# Editing a nanobody against a PadR family regulator

The target was a PadR family transcriptional regulator from Eubacteriales, or possibly one domain of it. The binding site combined a helical face with neighboring strands.

Target sequence: MKLPMRFRILTLIAKKDTLSDVDIFEALKSEYGTEGQYRKSEIIMHLHSLRAAGLLEDCAVSLNEKGDLQESFKLTDFGRSRLNLLPRDWRDKIGVSGGRLTA

Starting nanobody: EVQLVESGGRLVRTGGSLRLSCAASGFTVSTYTMGWFRQAPGKEREVVAAIISGSGKLWHADFVKGRFTISRDNAKNTVYLQMNSLKPEDTAVYYCAANPGTTTIGVSSAAYWGQGTQVTVSS

The predicted pose of the binder on its target:
Amino acid sequence: MKLPMRFRILTLIAKKDTLSDVDIFEALKSEYGTEGQYRKSEIIMHLHSLRAAGLLEDCAVSLNEKGDLQESFKLTDFGRSRLNLLPRDWRDKIGVSGGRLTA
Amino acid sequence: EVQLVESGGRLVRTGGSLRLSCAASGFTVSTYTMGWFRQAPGKEREVVAAIISGSGKLWHADFVKGRFTISRDNAKNTVYLQMNSLKPEDTAVYYCAANPGTTTIGVSSAAYWGQGTQVTVSS
């Protein structure tokens, strides 16, 4: 089952801990590369929307090991807990064994 | 055609101030990640400050924090670097750079570069 792109972004970040918009754009190419929404500007918009919804937080802008300045994103505890709402096939694919439940 | 033209570099005294301008054409500065870089004689080019596309977050290198401020004027399609409390070690050629469609910019990853403007800080 193909996820909406913004939920696929959540699963990518869940597996890798932190990712930049460039990392995500490249990772989505094989699944979404022929879609009209597969554009760098749309990826950035999704990242900011997910941050606004409390599912992502940005890491501080920093230099990486290659000397590139980048803004990276990671899941919040709330965002991790929302992975339990994914279809079972996706939970199995990304290795979610029941993310953190809030009290 | 994308163009970046830096201006404002000159000789200034230690402790002085200077504002660099980067006039952009062929794109809207608010839609690209914009950065200021510098290269001193015999040294590698390094990032000084940036404005991240989308978020608009500003970043300044630790060696210029509190002294330099990047800003942009969207109406003039121009990015600035306000440089205060200048030191002789700030002597370098300063470059404006731009990167489309990403929140990332660096010496090897920037898509577009200006020609540079010389800043010289005398003792």

The target's helices supplied D21, I44, H48 and R51, among others, while its strands offered hydrophobic V61, L63 and L69 alongside acidic D58, D68 and E71. Numbering is sequential along each chain, not an antibody scheme.

Nothing here was measured: the structures and binding effects are a prediction model's presumably sensible guesses. Each step edited the template, meaning the best design so far, and was compared with it.

1. K57->L + W59->K changed CDR2, where K57 formed a salt bridge with target D58 and touched V61, and W59 lay across target V61, L63 and L69. The variant ranked worse and could not be placed reliably on the target. Giving up a charge pair while putting lysine on a hydrophobic patch probably hurt, though neither edit was tested alone.

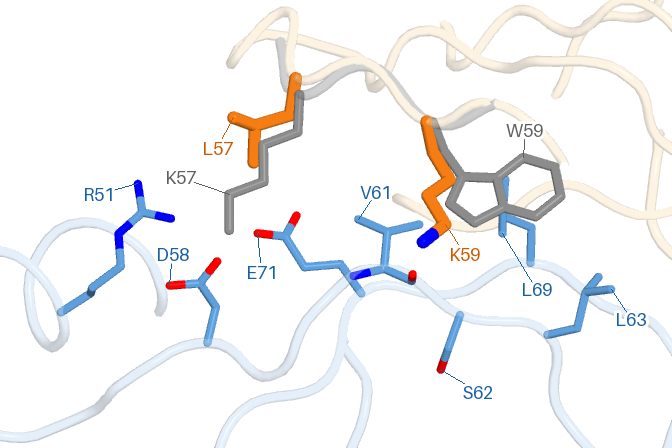
K57->L + W59->K laid onto the earlier pose near target D58, V61, L63 and L69, with old side chains gray, new ones orange and target residues blue. The close-ups each come from a single predicted structure, whose polar contacts are dashed; the text counts only contacts that most of the models share.

2. S55->K + W59->F replaced a serine hydrogen-bonded to target E71 and the tryptophan on the hydrophobic patch. Computed binding went down, and no trustworthy arrangement emerged. Phenylalanine may have covered too little of the patch, or lysine may have been too long for the serine's place.

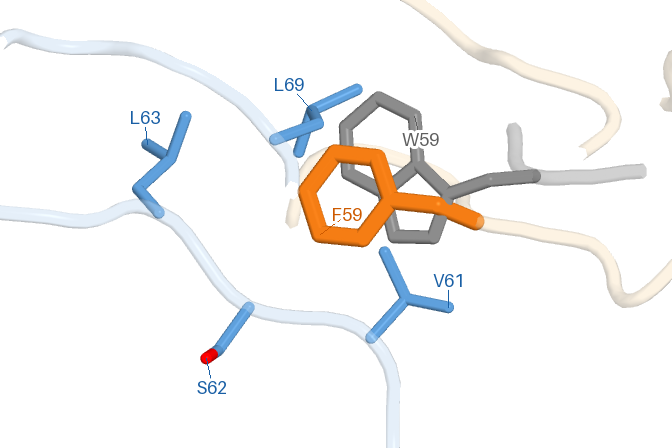
W59->F beside target V61, L63 and L69.

3. I52->F + K57->R enlarged two CDR2 residues, an isoleucine against target V61 and E71 and the lysine paired with target D58. The ranking hardly moved, so the template stayed. F52 added contact with target L69, and R57 paired with target E71 instead of D58 while hydrogen-bonding to the C59 backbone. Binder T103 also gained a backbone bond to E71. These gains may merely have offset the lost pairing.

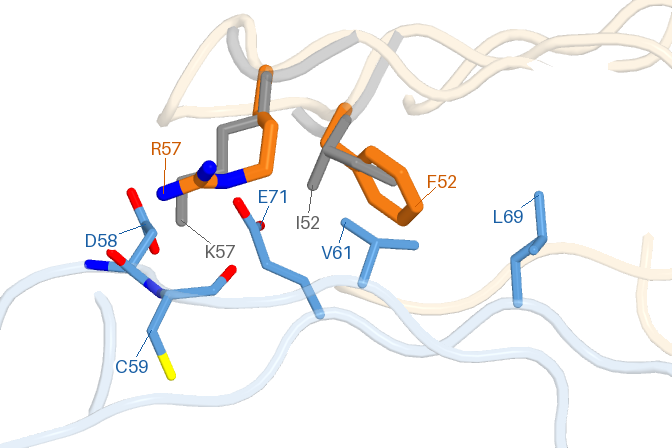
I52->F + K57->R near target D58, C59, V61, L69 and E71, with the old binder laid onto the new pose.

4. K57->R + S108->N combined the same lysine edit with one in CDR3, at a serine that grazed target D68. Predicted binding stayed about level, and neither edit was kept. R57 bridged to both target D58 and E71, while N108 found no lasting partner. The extra salt bridge brought no evident benefit in this combination.

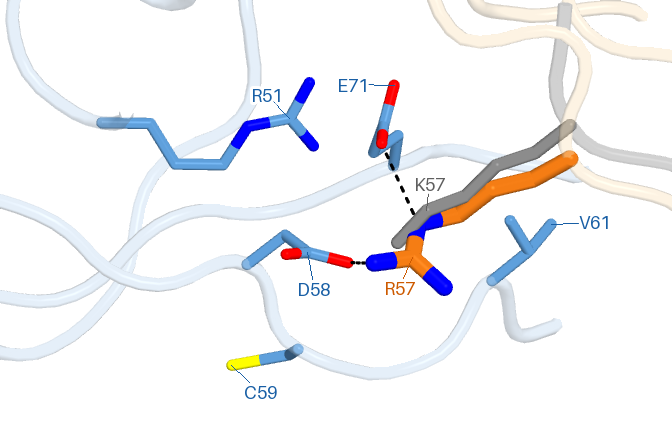
K57->R among target D58, V61 and E71.

5. G106->A + S108->G altered two CDR3 residues at the rim: both brushed target D68, and G106 also brushed G67. The design was predicted to bind worse, and its placement was uncertain. Such faint contacts explained little, but moving a glycine may have changed the shapes the loop could adopt.

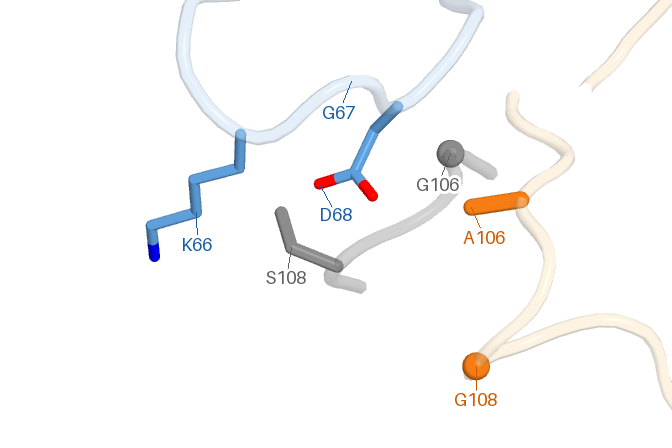
G106->A + S108->G beside target K66, G67 and D68.

6. I52->S + T103->R replaced the isoleucine against target V61 and E71 and a CDR3 threonine that hydrogen-bonded to target D21 and touched I44. This pair ranked worse, with no dependable model of the complex. Serine probably gave up hydrophobic contact, and arginine may have been awkward in a spot held by a compact residue.

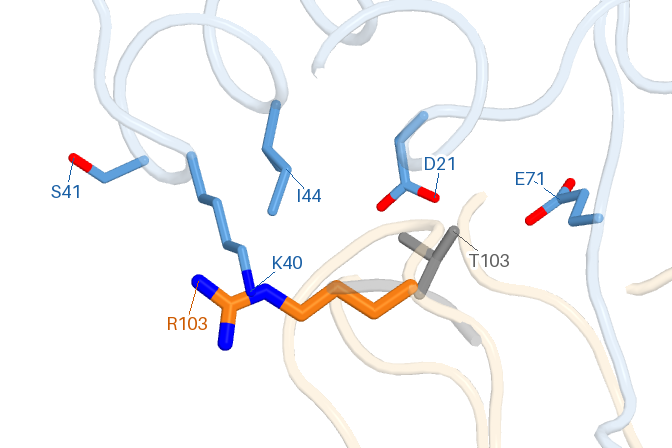
T103->R near target D21, I44 and E71.

7. G54->L + G101->W put side chains on two glycines. G54 in CDR2 had skimmed target H48, and G101 in CDR3 had skimmed target D21, K40 and I44. Computed binding went up, and this became the template. L54 settled against target I44 and H48, and W101 against target S41, I44 and M45. Binder T103 gained contacts with target E71, while T104 left target Q70. Fuller coverage of the helical face likely helped, though either edit could have been responsible.

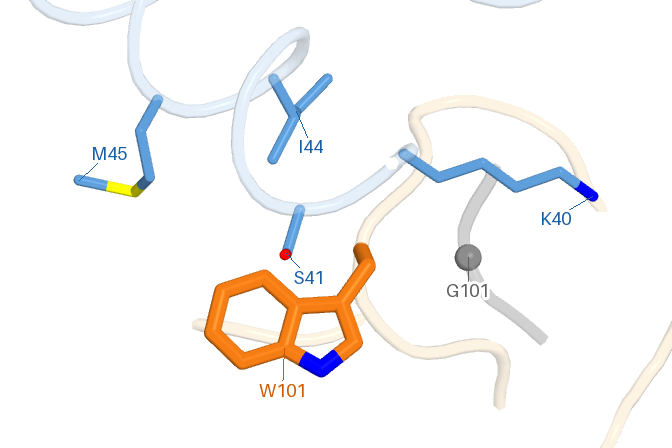
G101->W with target K40, S41, I44 and M45.

8. T103->S + T104->S trimmed a methyl group from each of two CDR3 threonines. T103 had bonded to target D21 and the E71 backbone and touched F73, while T104 rested on target D68. The result ranked about the same and was not carried forward. S103 still bonded to target D21 and E71, and S104 reached the target's L69 backbone and Q70. Small hydroxyl-bearing residues seemed roughly interchangeable here.

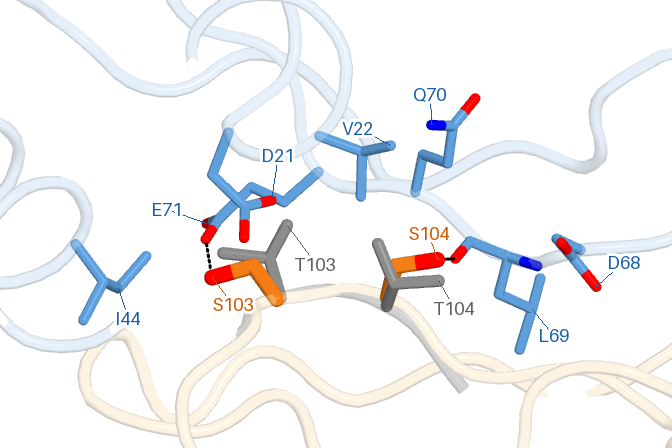
T103->S + T104->S near target D21, D68, L69, Q70 and E71.

9. S55->V + S108->N exchanged the serine bonded to target E71 and another that by now had no stable contact. Computed binding was essentially unchanged, as was the template. V55 leaned on target R51, N108 remained unengaged, and binder W101 lost target M45 while T104 regained target Q70. Nonpolar contact may have made up for the missing hydrogen bond.

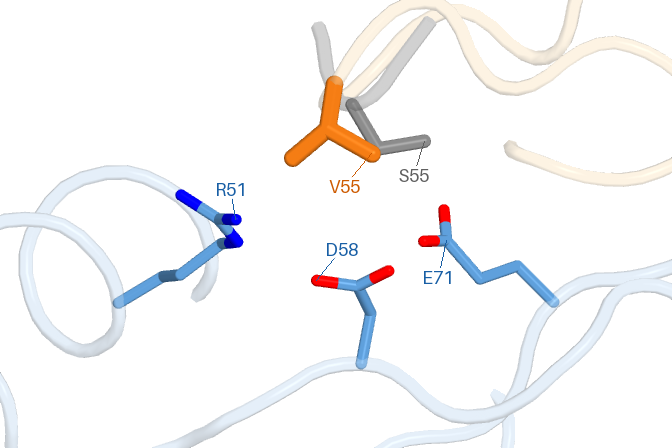
S55->V beside target R51, D58 and E71.

10. W59->H + T103->I changed the tryptophan covering target V61, L63 and L69 and the threonine linking target D21 and E71. The variant ranked far worse, and the prediction settled on no clear binding mode. Histidine is smaller and more polar than tryptophan, and isoleucine lacks a hydroxyl, so both loops may have lost a foothold.

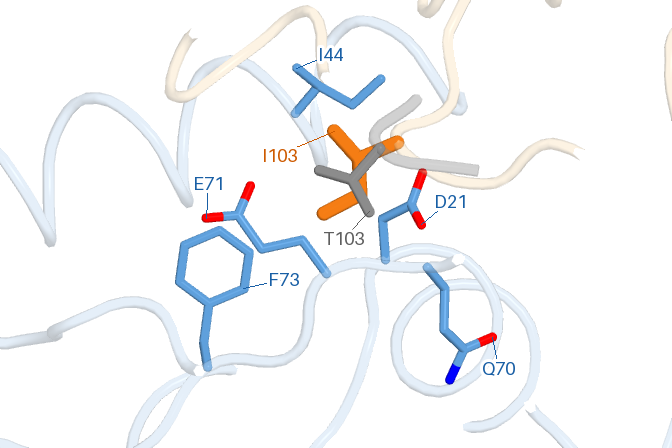
T103->I among target D21, I44, E71 and F73.

11. K57->R + T104->N replaced a lysine now resting against target D58 and V61 and the threonine against target D68. The pair was predicted to boost binding, and both edits entered the template. R57 formed salt bridges with target D58 and E71 and bonded to the D58 backbone. N104 touched target V22 and hydrogen-bonded to D68 and the L69 backbone. This richer polar network plausibly suited the acidic strands. Since R57 had appeared in two neutral steps, N104 or the combination may have mattered, but the backgrounds differed.

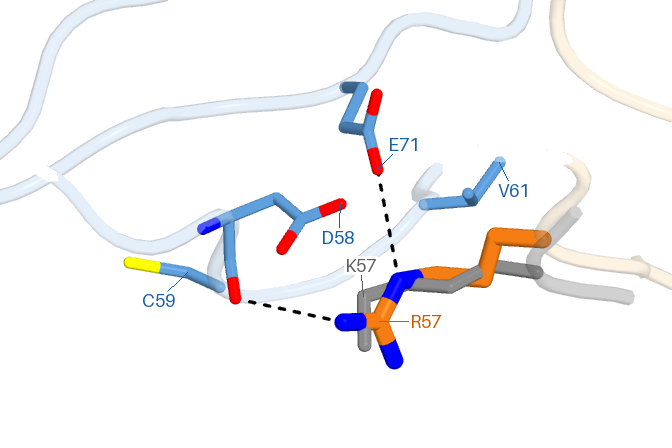
K57->R with target D58, C59, V61 and E71.

12. W101->E + T103->R introduced charges where tryptophan lay on target K40, S41 and I44 and threonine met target D21, E71 and F73. Computed binding went down sharply. E101 hardly reached the helix. R103 gained a salt bridge to target E71 and a bond to H48, but sat near the target's positive R51. Binder L54 lost target I44, and N104 lost its bond to target D68. Repulsion and disturbed neighbors probably outweighed the new bonds.

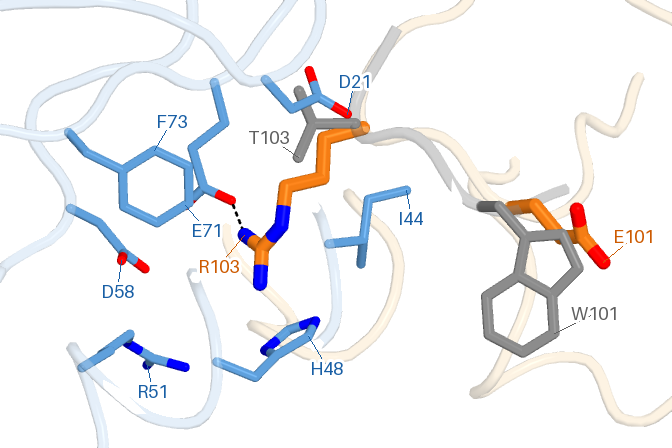
W101->E + T103->R near target D21, I44, H48, R51 and E71.

13. I105->K + G106->N edited a CDR3 isoleucine that held target L69 through both side-chain contact and a backbone-to-backbone hydrogen bond, plus the glycine grazing target D68. The design was predicted to bind far worse. Both new residues made only glancing contact, the backbone bond disappeared, and binder framework residue V47 also lost L69. Lysine likely suited this leucine poorly, although removing the glycine could also have strained the loop.

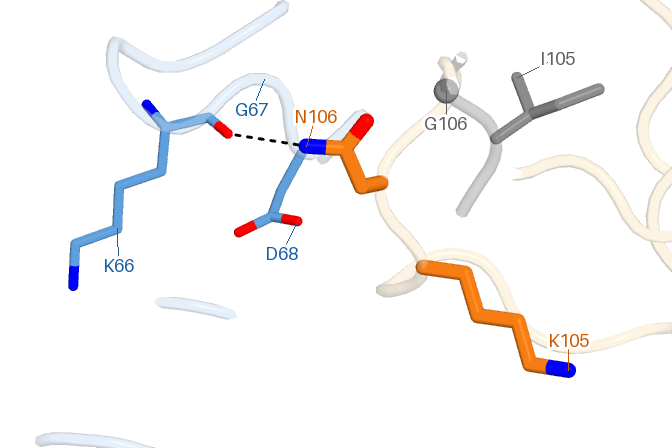
I105->K + G106->N near target K66, G67 and D68, with the old binder laid onto the new pose.

14. L54->R + I105->K placed positive charges at the leucine against target I44 and H48 and the isoleucine on target L69. Together they were predicted to diminish binding greatly. The nanobody shifted, with R54 near the like-charged target R51 and K105 holding nothing consistently. Binder S55 and R57 lost their bonds to target E71. Repulsion and the loss of the L69 anchor were both plausible causes.

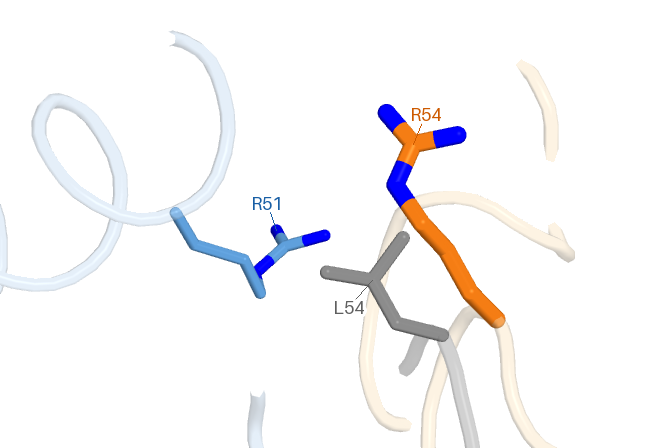
L54->R beside target R51, with the old binder laid onto the new pose.

15. T33->N + W101->P changed a CDR1 threonine without a regular target partner and the tryptophan on target K40, S41 and I44. The variant ranked better and became the template. N33 stayed out of contact, and P101 only brushed target I44. Binder V47 moved from target L69 to L63 and R57 nestled against target D58 and C59, while I52 lost target E71 and L54 lost target I44. The contacts did not explain the gain. Proline may have stiffened CDR3 in a useful shape, and tryptophan's bulk was evidently dispensable.

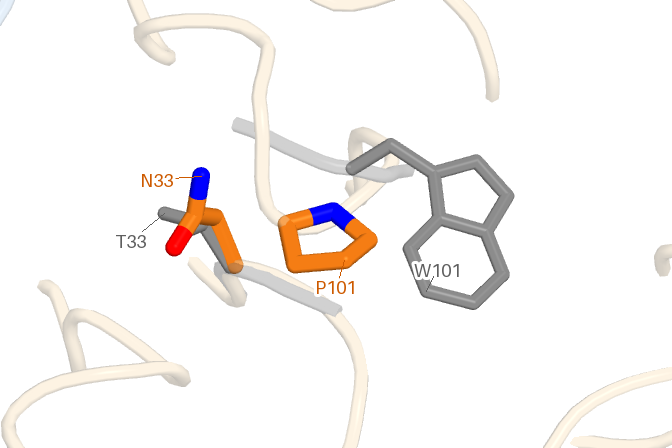
T33->N + W101->P, with the old binder laid onto the new pose and no target residue near enough to draw.

16. I52->L + S53->A adjusted CDR2, where I52 now touched only target V61 and S53 had no persistent contact. Computed binding went up, and both edits were kept. L52 reached target E71 as well as V61, while A53 remained unengaged. Leucine's different branching may have fitted the strands better, though alanine could have helped through loop shape.

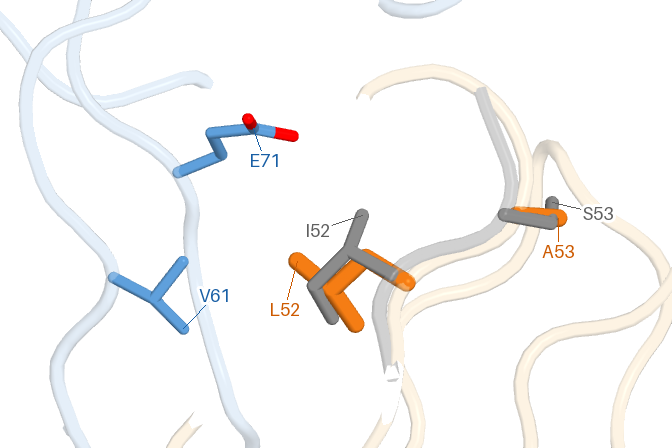
I52->L + S53->A beside target V61 and E71.

The best design came from step 16 and carried T33->N + I52->L + S53->A + G54->L + K57->R + G101->P + T104->N. It ranked far better than the start, and its interface was predicted with confidence.

Final nanobody: EVQLVESGGRLVRTGGSLRLSCAASGFTVSTYNMGWFRQAPGKEREVVAAILALSGRLWHADFVKGRFTISRDNAKNTVYLQMNSLKPEDTAVYYCAANPPTTNIGVSSAAYWGQGTQVTVSS

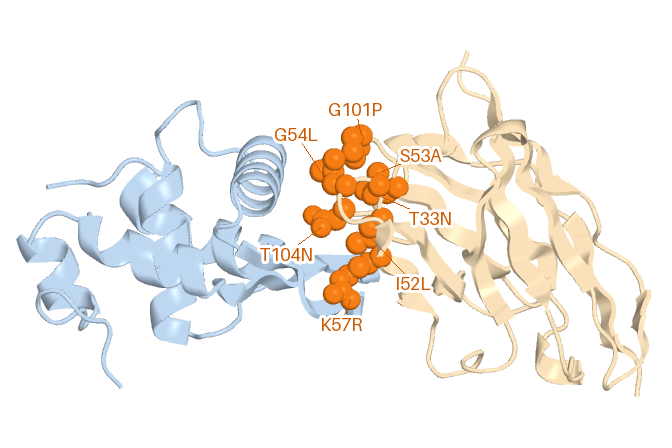
The whole final complex, with the target pale blue, the binder pale orange and side chains that differ from the start as orange spheres.

For this target, the predictions favored hydrophobic cover on the strands: binder W59 over target V61, L63 and L69, supported by binder L52 and V47. Around that patch they favored polar partners for the target's acids, with binder R57 on D58, S55 on E71, S109 on D68 and N104 on D21, although valine was tolerated at 55. Binder N104 and I105 also held the backbone of target L69. On the helical face, binder L54 met target H48, and T102 lay against target S41, I44 and M45, next to a proline at binder position 101 that needed little contact of its own.

The predictions argued against replacing binder W59 or G106, putting lysine at 105, or exchanging the small threonine or serine at 103 for arginine or isoleucine. They also disfavored designs that brought a positive charge close to target R51. Because the edits came in pairs, these warnings rest on recurring patterns rather than isolated effects.